The target is a MafI family immunity protein from Xanthomonas.

Target sequence: MSEVNKTFAKVIANFCNFLEFSDAKVVDQDAAVQMMEQLAFELQELPDIERVLLCSDLVSESLNYEGEVADFVKNLPSSLGLNE

Starting antibody Fv, with heavy (HC) and light (LC) chains each numbered sequentially: VH: QVQLVQSGAEVKKPGASVKVSCKASGYNFNPLTISWVRQAPGQGIEWMGWIEAHKGKTNYAQKVQGRVTMTTDRSTSTAYMDLRSLRSDDTAVYYCARNSNLEVGFSLGPTGLPVWGQGTTVTVSS VL: DVVMTQSPLSLPVTLGQPASISCRSSQSLVNSRGINLLNWFQQRPGQSPRRLIYKASNRASGVPDRFSGSGSGTDFTLKISRVEAEDVGFYYCMQDLQLPYTFGGGTKVEIK

Every structure and binding outcome here is a prediction from modelling, not a measurement.

## Mutant 1

Q: If we introduce HC N30Y, S100D and G105L, should we expect the binder to improve?

A: No, expect a decline. In the parent (the best design so far), HC Asn30 rests on target Phe41, Ser100 grazes target Glu37 and Gly105 grazes target Ser79. The mutant has no reliable pose, though Asp100 might repel Glu37. The parent stays.

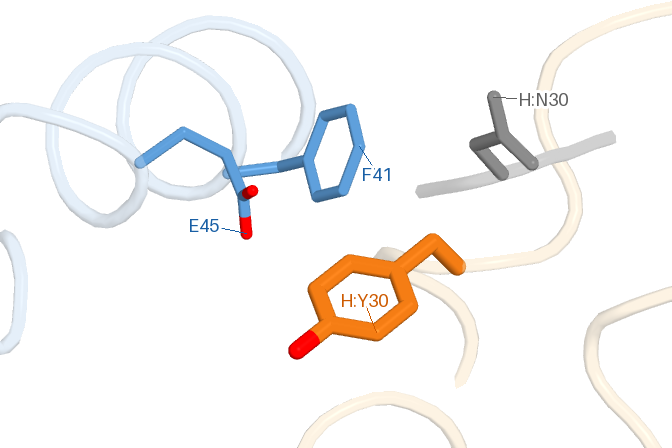
HC N30Y beside target Phe41 and Glu45, with the old side chain gray, the new one orange and target residues blue. Each close-up shows one of several predicted models, with close polar atoms joined by dashes; a bond that most other predictions lack is treated as absent in the text.

## Mutant 2

Q: What is the expected binding outcome of HC R98L and T111H with LC Y54T?

A: Probably unchanged binding, so the parent stays. HC Leu98 forfeits arginine's salt bridge with target Glu37, and LC Thr54 leaves target Gln29. HC His111 keeps threonine's hydrogen bond to target Asp30 and adds packing on Gln29, Asp30 and Val33, perhaps compensating.

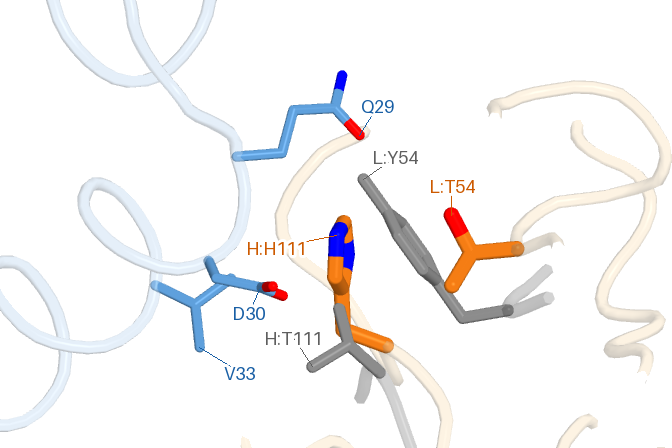
HC T111H and LC Y54T beside target Gln29, Asp30 and Val33.

## Mutant 3

Q: True or false: HC R98T with LC Y54Q would cost the binder some binding.

A: False; predicted binding is retained, and the parent stays. The salt bridge to target Glu37 goes again, and LC Gln54 only brushes target Gln29, where tyrosine packs. HC Leu108 gains packing on target Met36. Neither original side chain appears essential here.

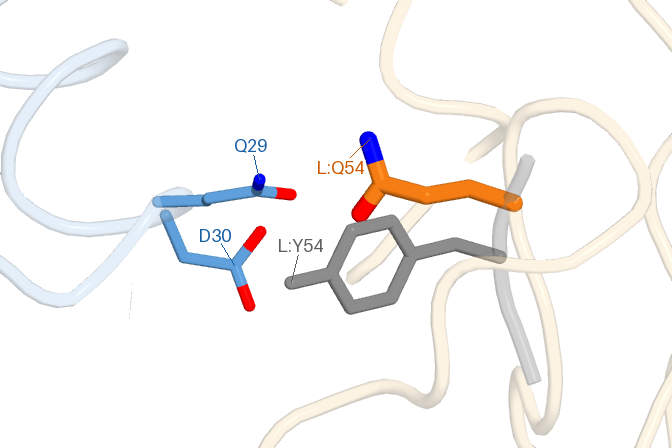
LC Y54Q beside target Gln29 and Asp30.

## Mutant 4

Q: Would HC K55H, E103P and L108F tighten or loosen the grip on the target?

A: Tighten it, the model predicts, and this becomes the parent. In CDR-H3, Leu108 covers target Ala32 and Val33, while the broader Phe108 also reaches Leu19, Glu20, Gln29 and Met36. HC Pro103 packs on target Ser79, which glutamate only grazes, and HC His55 makes no lasting contact. Fuller coverage of a largely nonpolar patch plausibly helps, though no substitution is tested alone.

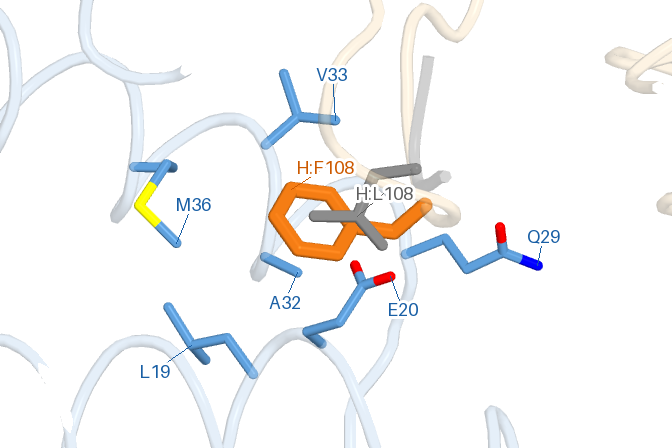
HC L108F among target Leu19, Glu20, Gln29, Ala32, Val33 and Met36.

## Mutant 5

Q: Could you tell me whether HC Y27S and G109V with LC R33H are likely to hurt the interaction?

A: Yes, they likely hurt it badly, so the parent stays. No dependable pose emerges. Serine is probably too short to mimic HC Tyr27, which packs on target Gln34 and hydrogen-bonds to its backbone. Histidine is a poor substitute in LC Arg33's salt bridge with target Glu20, and HC Val109 may crowd target Val33.

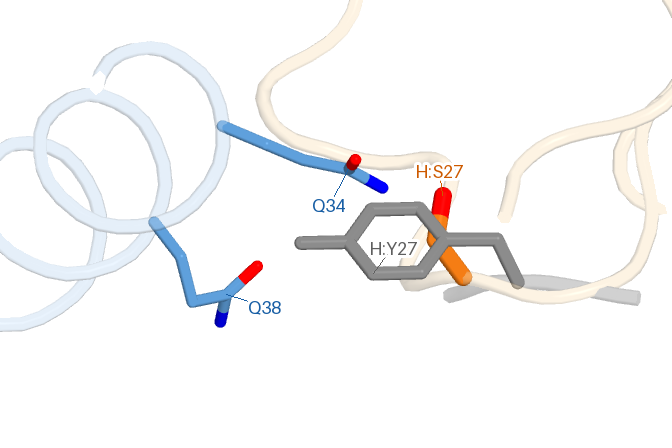
HC Y27S beside target Gln34 and Gln38.

## Mutant 6

Q: If we introduce HC N99G, P103I and G109S, should we expect an improvement?

A: No, expect a steep decline; the parent is kept. HC Pro103 packs on target Ser79, while Asn99 and Gly109 merely skim target Glu37 and Val33. The mutant cannot be placed confidently. Moving glycine and proline around may reshape CDR-H3.

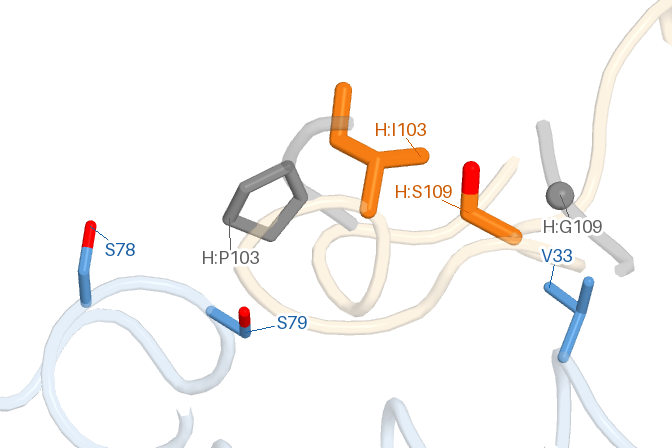
HC P103I and G109S, overlaid on the parent's pose, near target Val33, Ser78 and Ser79.

## Mutant 7

Q: What binding outcome is expected from HC H54K and F108K?

A: Probably diminished binding, so neither is kept. HC Lys54 preserves histidine's packing on target Phe41 and adds a hydrogen bond to Gln44. HC Lys108 bonds to the backbone of target Ser22 but abandons Leu19, Val33 and Met36. The new polar contacts seemingly cannot replace the ring's hydrophobic packing.

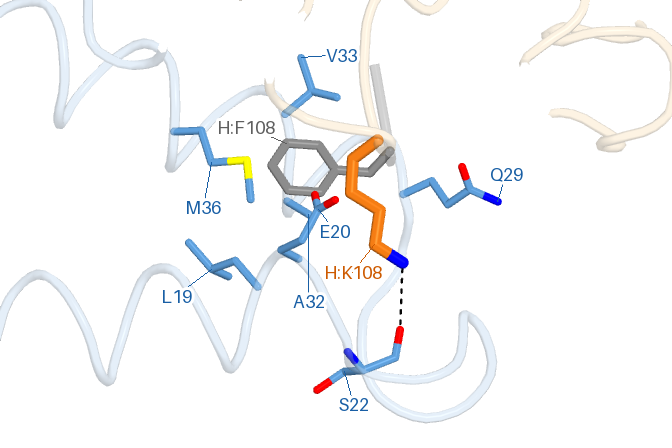
HC F108K among target Leu19, Glu20, Ser22, Gln29, Ala32, Val33 and Met36.

## Mutant 8

Q: True or false: HC N28D with LC N58Y would weaken binding.

A: False; predicted binding improves, and this becomes the parent. In CDR-H1, Asp28 keeps asparagine's hydrogen bond to target Gln38 and now packs there too, despite the like-charged Glu42 nearby. In CDR-L2, Tyr58 lies against target Ala24 and Gln29, whereas asparagine hardly reaches Gln29. HC His55 also gains a hydrogen bond to target Gln44. Either substitution could be responsible.

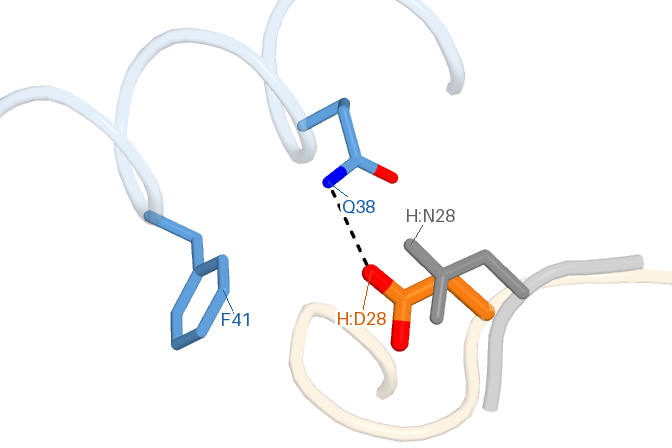
HC N28D beside target Gln38 and Phe41.

## Mutant 9

Q: Would HC F106L with LC R33K tighten or loosen the grip?

A: Loosen it, by prediction, so the parent stays. HC Phe106 spans target Met36, Phe72, Ser79 and Leu80, but leucine holds only Phe72. LC Lys33 keeps arginine's charge yet loses the salt bridge with target Glu20. Both substitutions look conservative, but size and reach seem to matter.

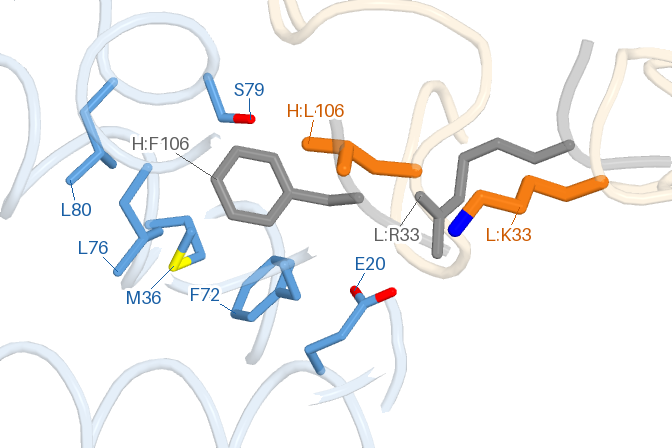
HC F106L and LC R33K with target Glu20, Met36, Phe72, Leu76, Ser79 and Leu80.

## Mutant 10

Q: Could you say whether HC H54R, G105L and S107R are likely to hurt the interaction?

A: Yes, they likely hurt it severely, and none is kept. HC Arg54 turns a hydrogen bond with target Glu45 into a salt bridge, and Leu105 makes almost no contact. HC Arg107 keeps its backbone bond to target Glu20 but loses serine's other hydrogen bonds there. HC Phe106 slips off target Leu80, and Phe108 off Ala32 and Val33, suggesting that added bulk unseats the loop.

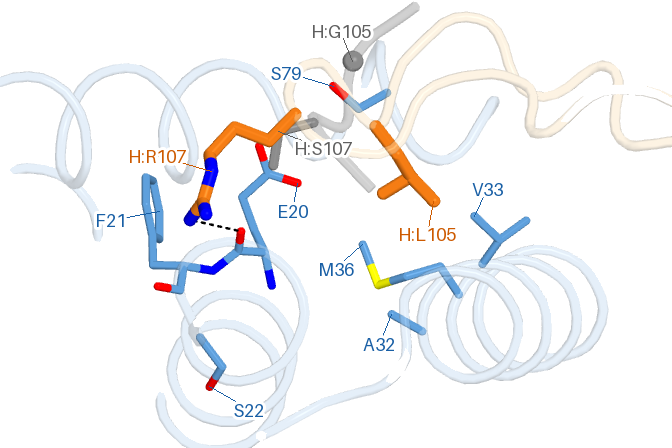
HC S107R and G105L with target Glu20, Phe21, Ser22, Ala32, Val33, Met36 and Ser79.

## Mutant 11

Q: If we introduce HC R98Y and T111Y, should the binder improve?

A: No, expect a sharp decline; the parent remains. HC Arg98 pairs with target Glu37 and Thr111 hydrogen-bonds to target Asp30, but the mutant finds no credible pose. Both positions accept other substitutions in earlier mutants, so the tyrosines may be too bulky.

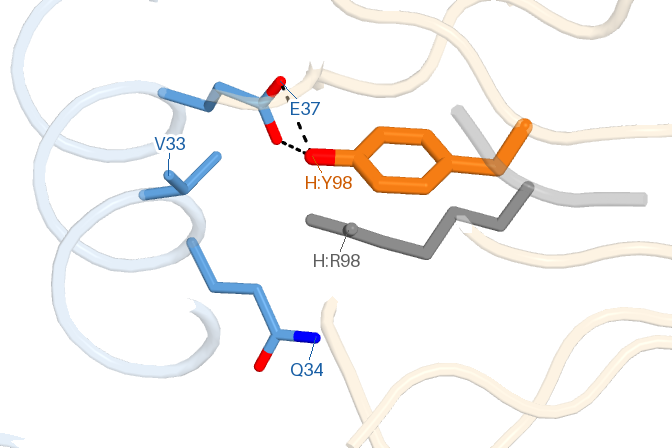
HC R98Y beside target Val33, Gln34 and Glu37.

## Mutant 12

Q: What is the expected outcome of HC L102R with LC K55Q?

A: Probably much diminished binding, so the parent stays. HC Leu102 packs on target Met36 and Glu37, whereas arginine makes no stable contact, even with that acid nearby. LC Gln55 loses lysine's hydrogen bond to target Gln29. Mutants 2 and 3 lose that bond with no net cost, making the leucine the likelier loss.

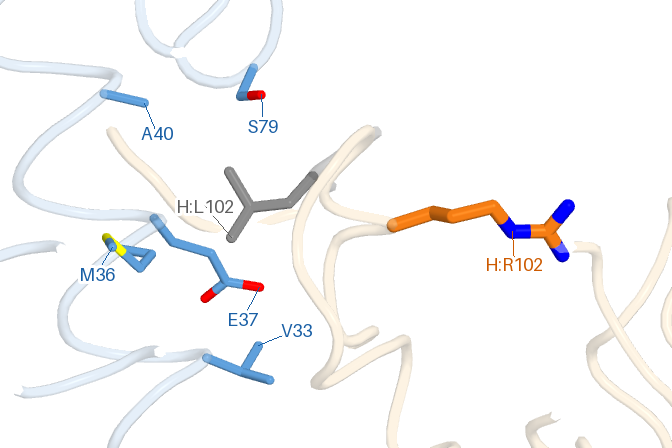
HC L102R near target Val33, Met36, Glu37, Ala40 and Ser79.

## Mutant 13

Q: True or false: HC V104G and G105P would cost the binder some binding.

A: False; a large gain is predicted, and this becomes the parent. HC Val104 has no lasting contact, but Gly104 hydrogen-bonds through its backbone to target Ser79, including Ser79's own backbone. HC Pro105 gives up glycine's faint contacts, while Pro103 gains target Gly81 and Phe106 leaves Leu80. Glycine may let the loop approach closely while proline stiffens the turn.

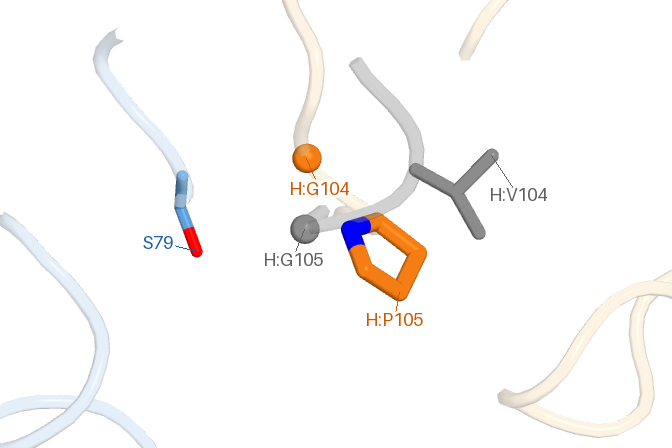
HC G105P and V104G beside target Ser79.

## Mutant 14

Q: Would HC G104L and F108L tighten or loosen the grip?

A: Loosen it greatly, the model predicts, so both are dropped. HC Leu104 loses the backbone bonds to target Ser79. HC Leu108 keeps most of the ring's contacts, missing target Gln29 but adding a backbone bond to Glu20. HC Phe106 also leaves target Met36. Position 104 seems the likelier cause, as valine there also lacks those bonds.

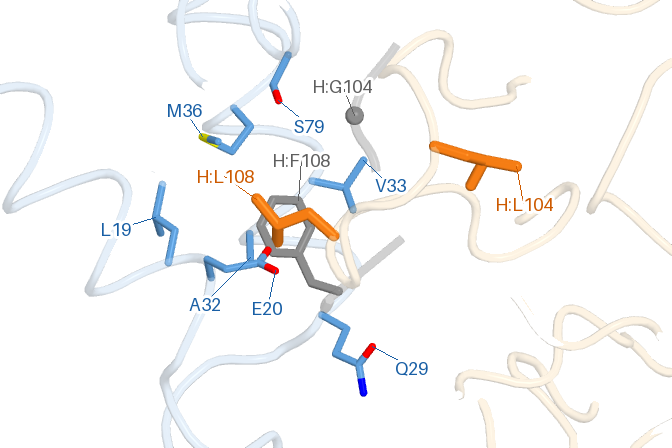
HC F108L and G104L with target Leu19, Glu20, Gln29, Ala32, Val33, Met36 and Ser79.

## Mutant 15

Q: Could you tell me whether HC Y27K and R98Y with LC Y54D are likely to hurt the interaction?

A: Yes, a heavy loss is likely, and the parent stays. HC Lys27 trades tyrosine's hold on target Gln34 and Gln38 for a salt bridge with Glu37, while HC Tyr98 replaces arginine's bridge with a hydrogen bond and packing. LC Asp54 leaves target Gln29 and sits near Asp30. Neutral substitutions there are tolerated earlier, so charge repulsion may contribute.

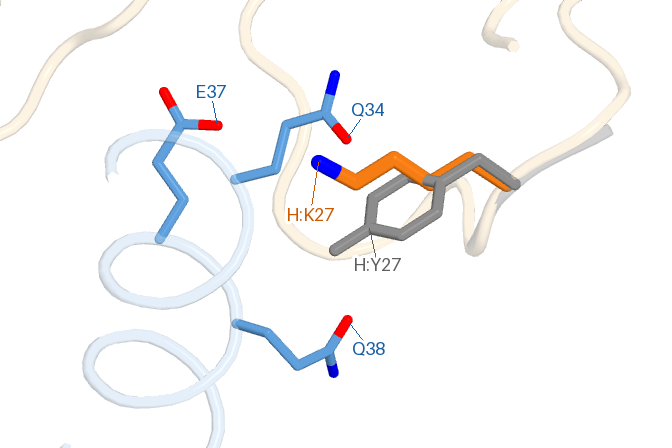
HC Y27K beside target Gln34, Glu37 and Gln38.

## Mutant 16

Q: If we introduce HC L102P with LC K55P, should we expect an improvement?

A: No, expect a major decline; the parent stays. No trustworthy pose forms. The prolines remove the HC leucine that packs on target Met36 and Glu37 and the LC lysine that bonds to target Gln29, and they may distort both loops.

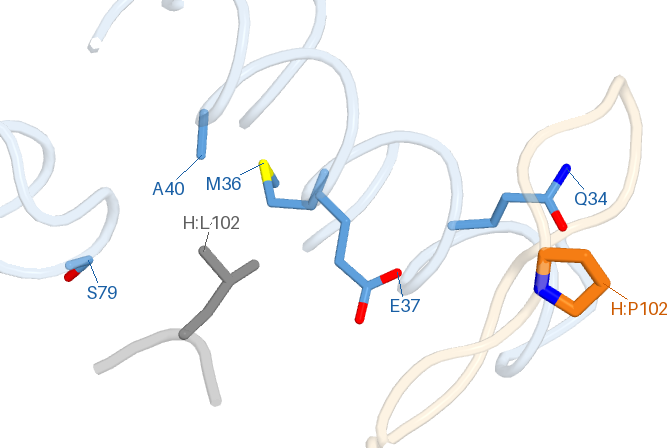
HC L102P, overlaid on the parent's pose, near target Gln34, Met36, Glu37, Ala40 and Ser79.

## What the target wants

The best design is mutant 13, carrying HC N28D, K55H, E103P, V104G, G105P and L108F with LC N58Y. Its modelled interface is confident, and its predicted binding is far better than the start's.

Final sequence: VH: QVQLVQSGAEVKKPGASVKVSCKASGYDFNPLTISWVRQAPGQGIEWMGWIEAHHGKTNYAQKVQGRVTMTTDRSTSTAYMDLRSLRSDDTAVYYCARNSNLPGPFSFGPTGLPVWGQGTTVTVSS VL: DVVMTQSPLSLPVTLGQPASISCRSSQSLVNSRGINLLNWFQQRPGQSPRRLIYKASYRASGVPDRFSGSGSGTDFTLKISRVEAEDVGFYYCMQDLQLPYTFGGGTKVEIK

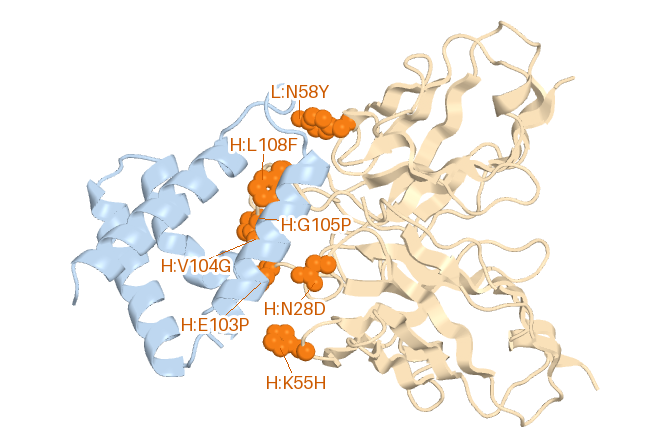
The final complex, with the target pale blue, the binder pale orange and side chains that differ from the start as orange spheres.

The predictions favor a CDR-H3 that lays hydrophobic side chains against the target's helices: HC Leu102 on Met36 and Glu37, Phe106 on Met36 and Phe72, and Phe108 across Leu19, Ala32, Val33 and Met36. They also favor HC Pro103, Gly104 and Pro105, a turn whose backbone meets target Ser79, and small residues at HC 107 and 109.

Around this core, they favor HC Tyr27 and Asp28 at target Gln34 and Gln38, LC Tyr58 at target Gln29, and both HC Ser107 and LC Arg33 at target Glu20. HC 98 and LC 54 appear more forgiving.

They disfavor charges in place of the hydrophobic HC 102 and 108, leucine at HC 104, 105 or 106, tyrosine at HC 98, and an acid facing target Asp30. Because every mutant combines substitutions, each single-position preference remains an inference.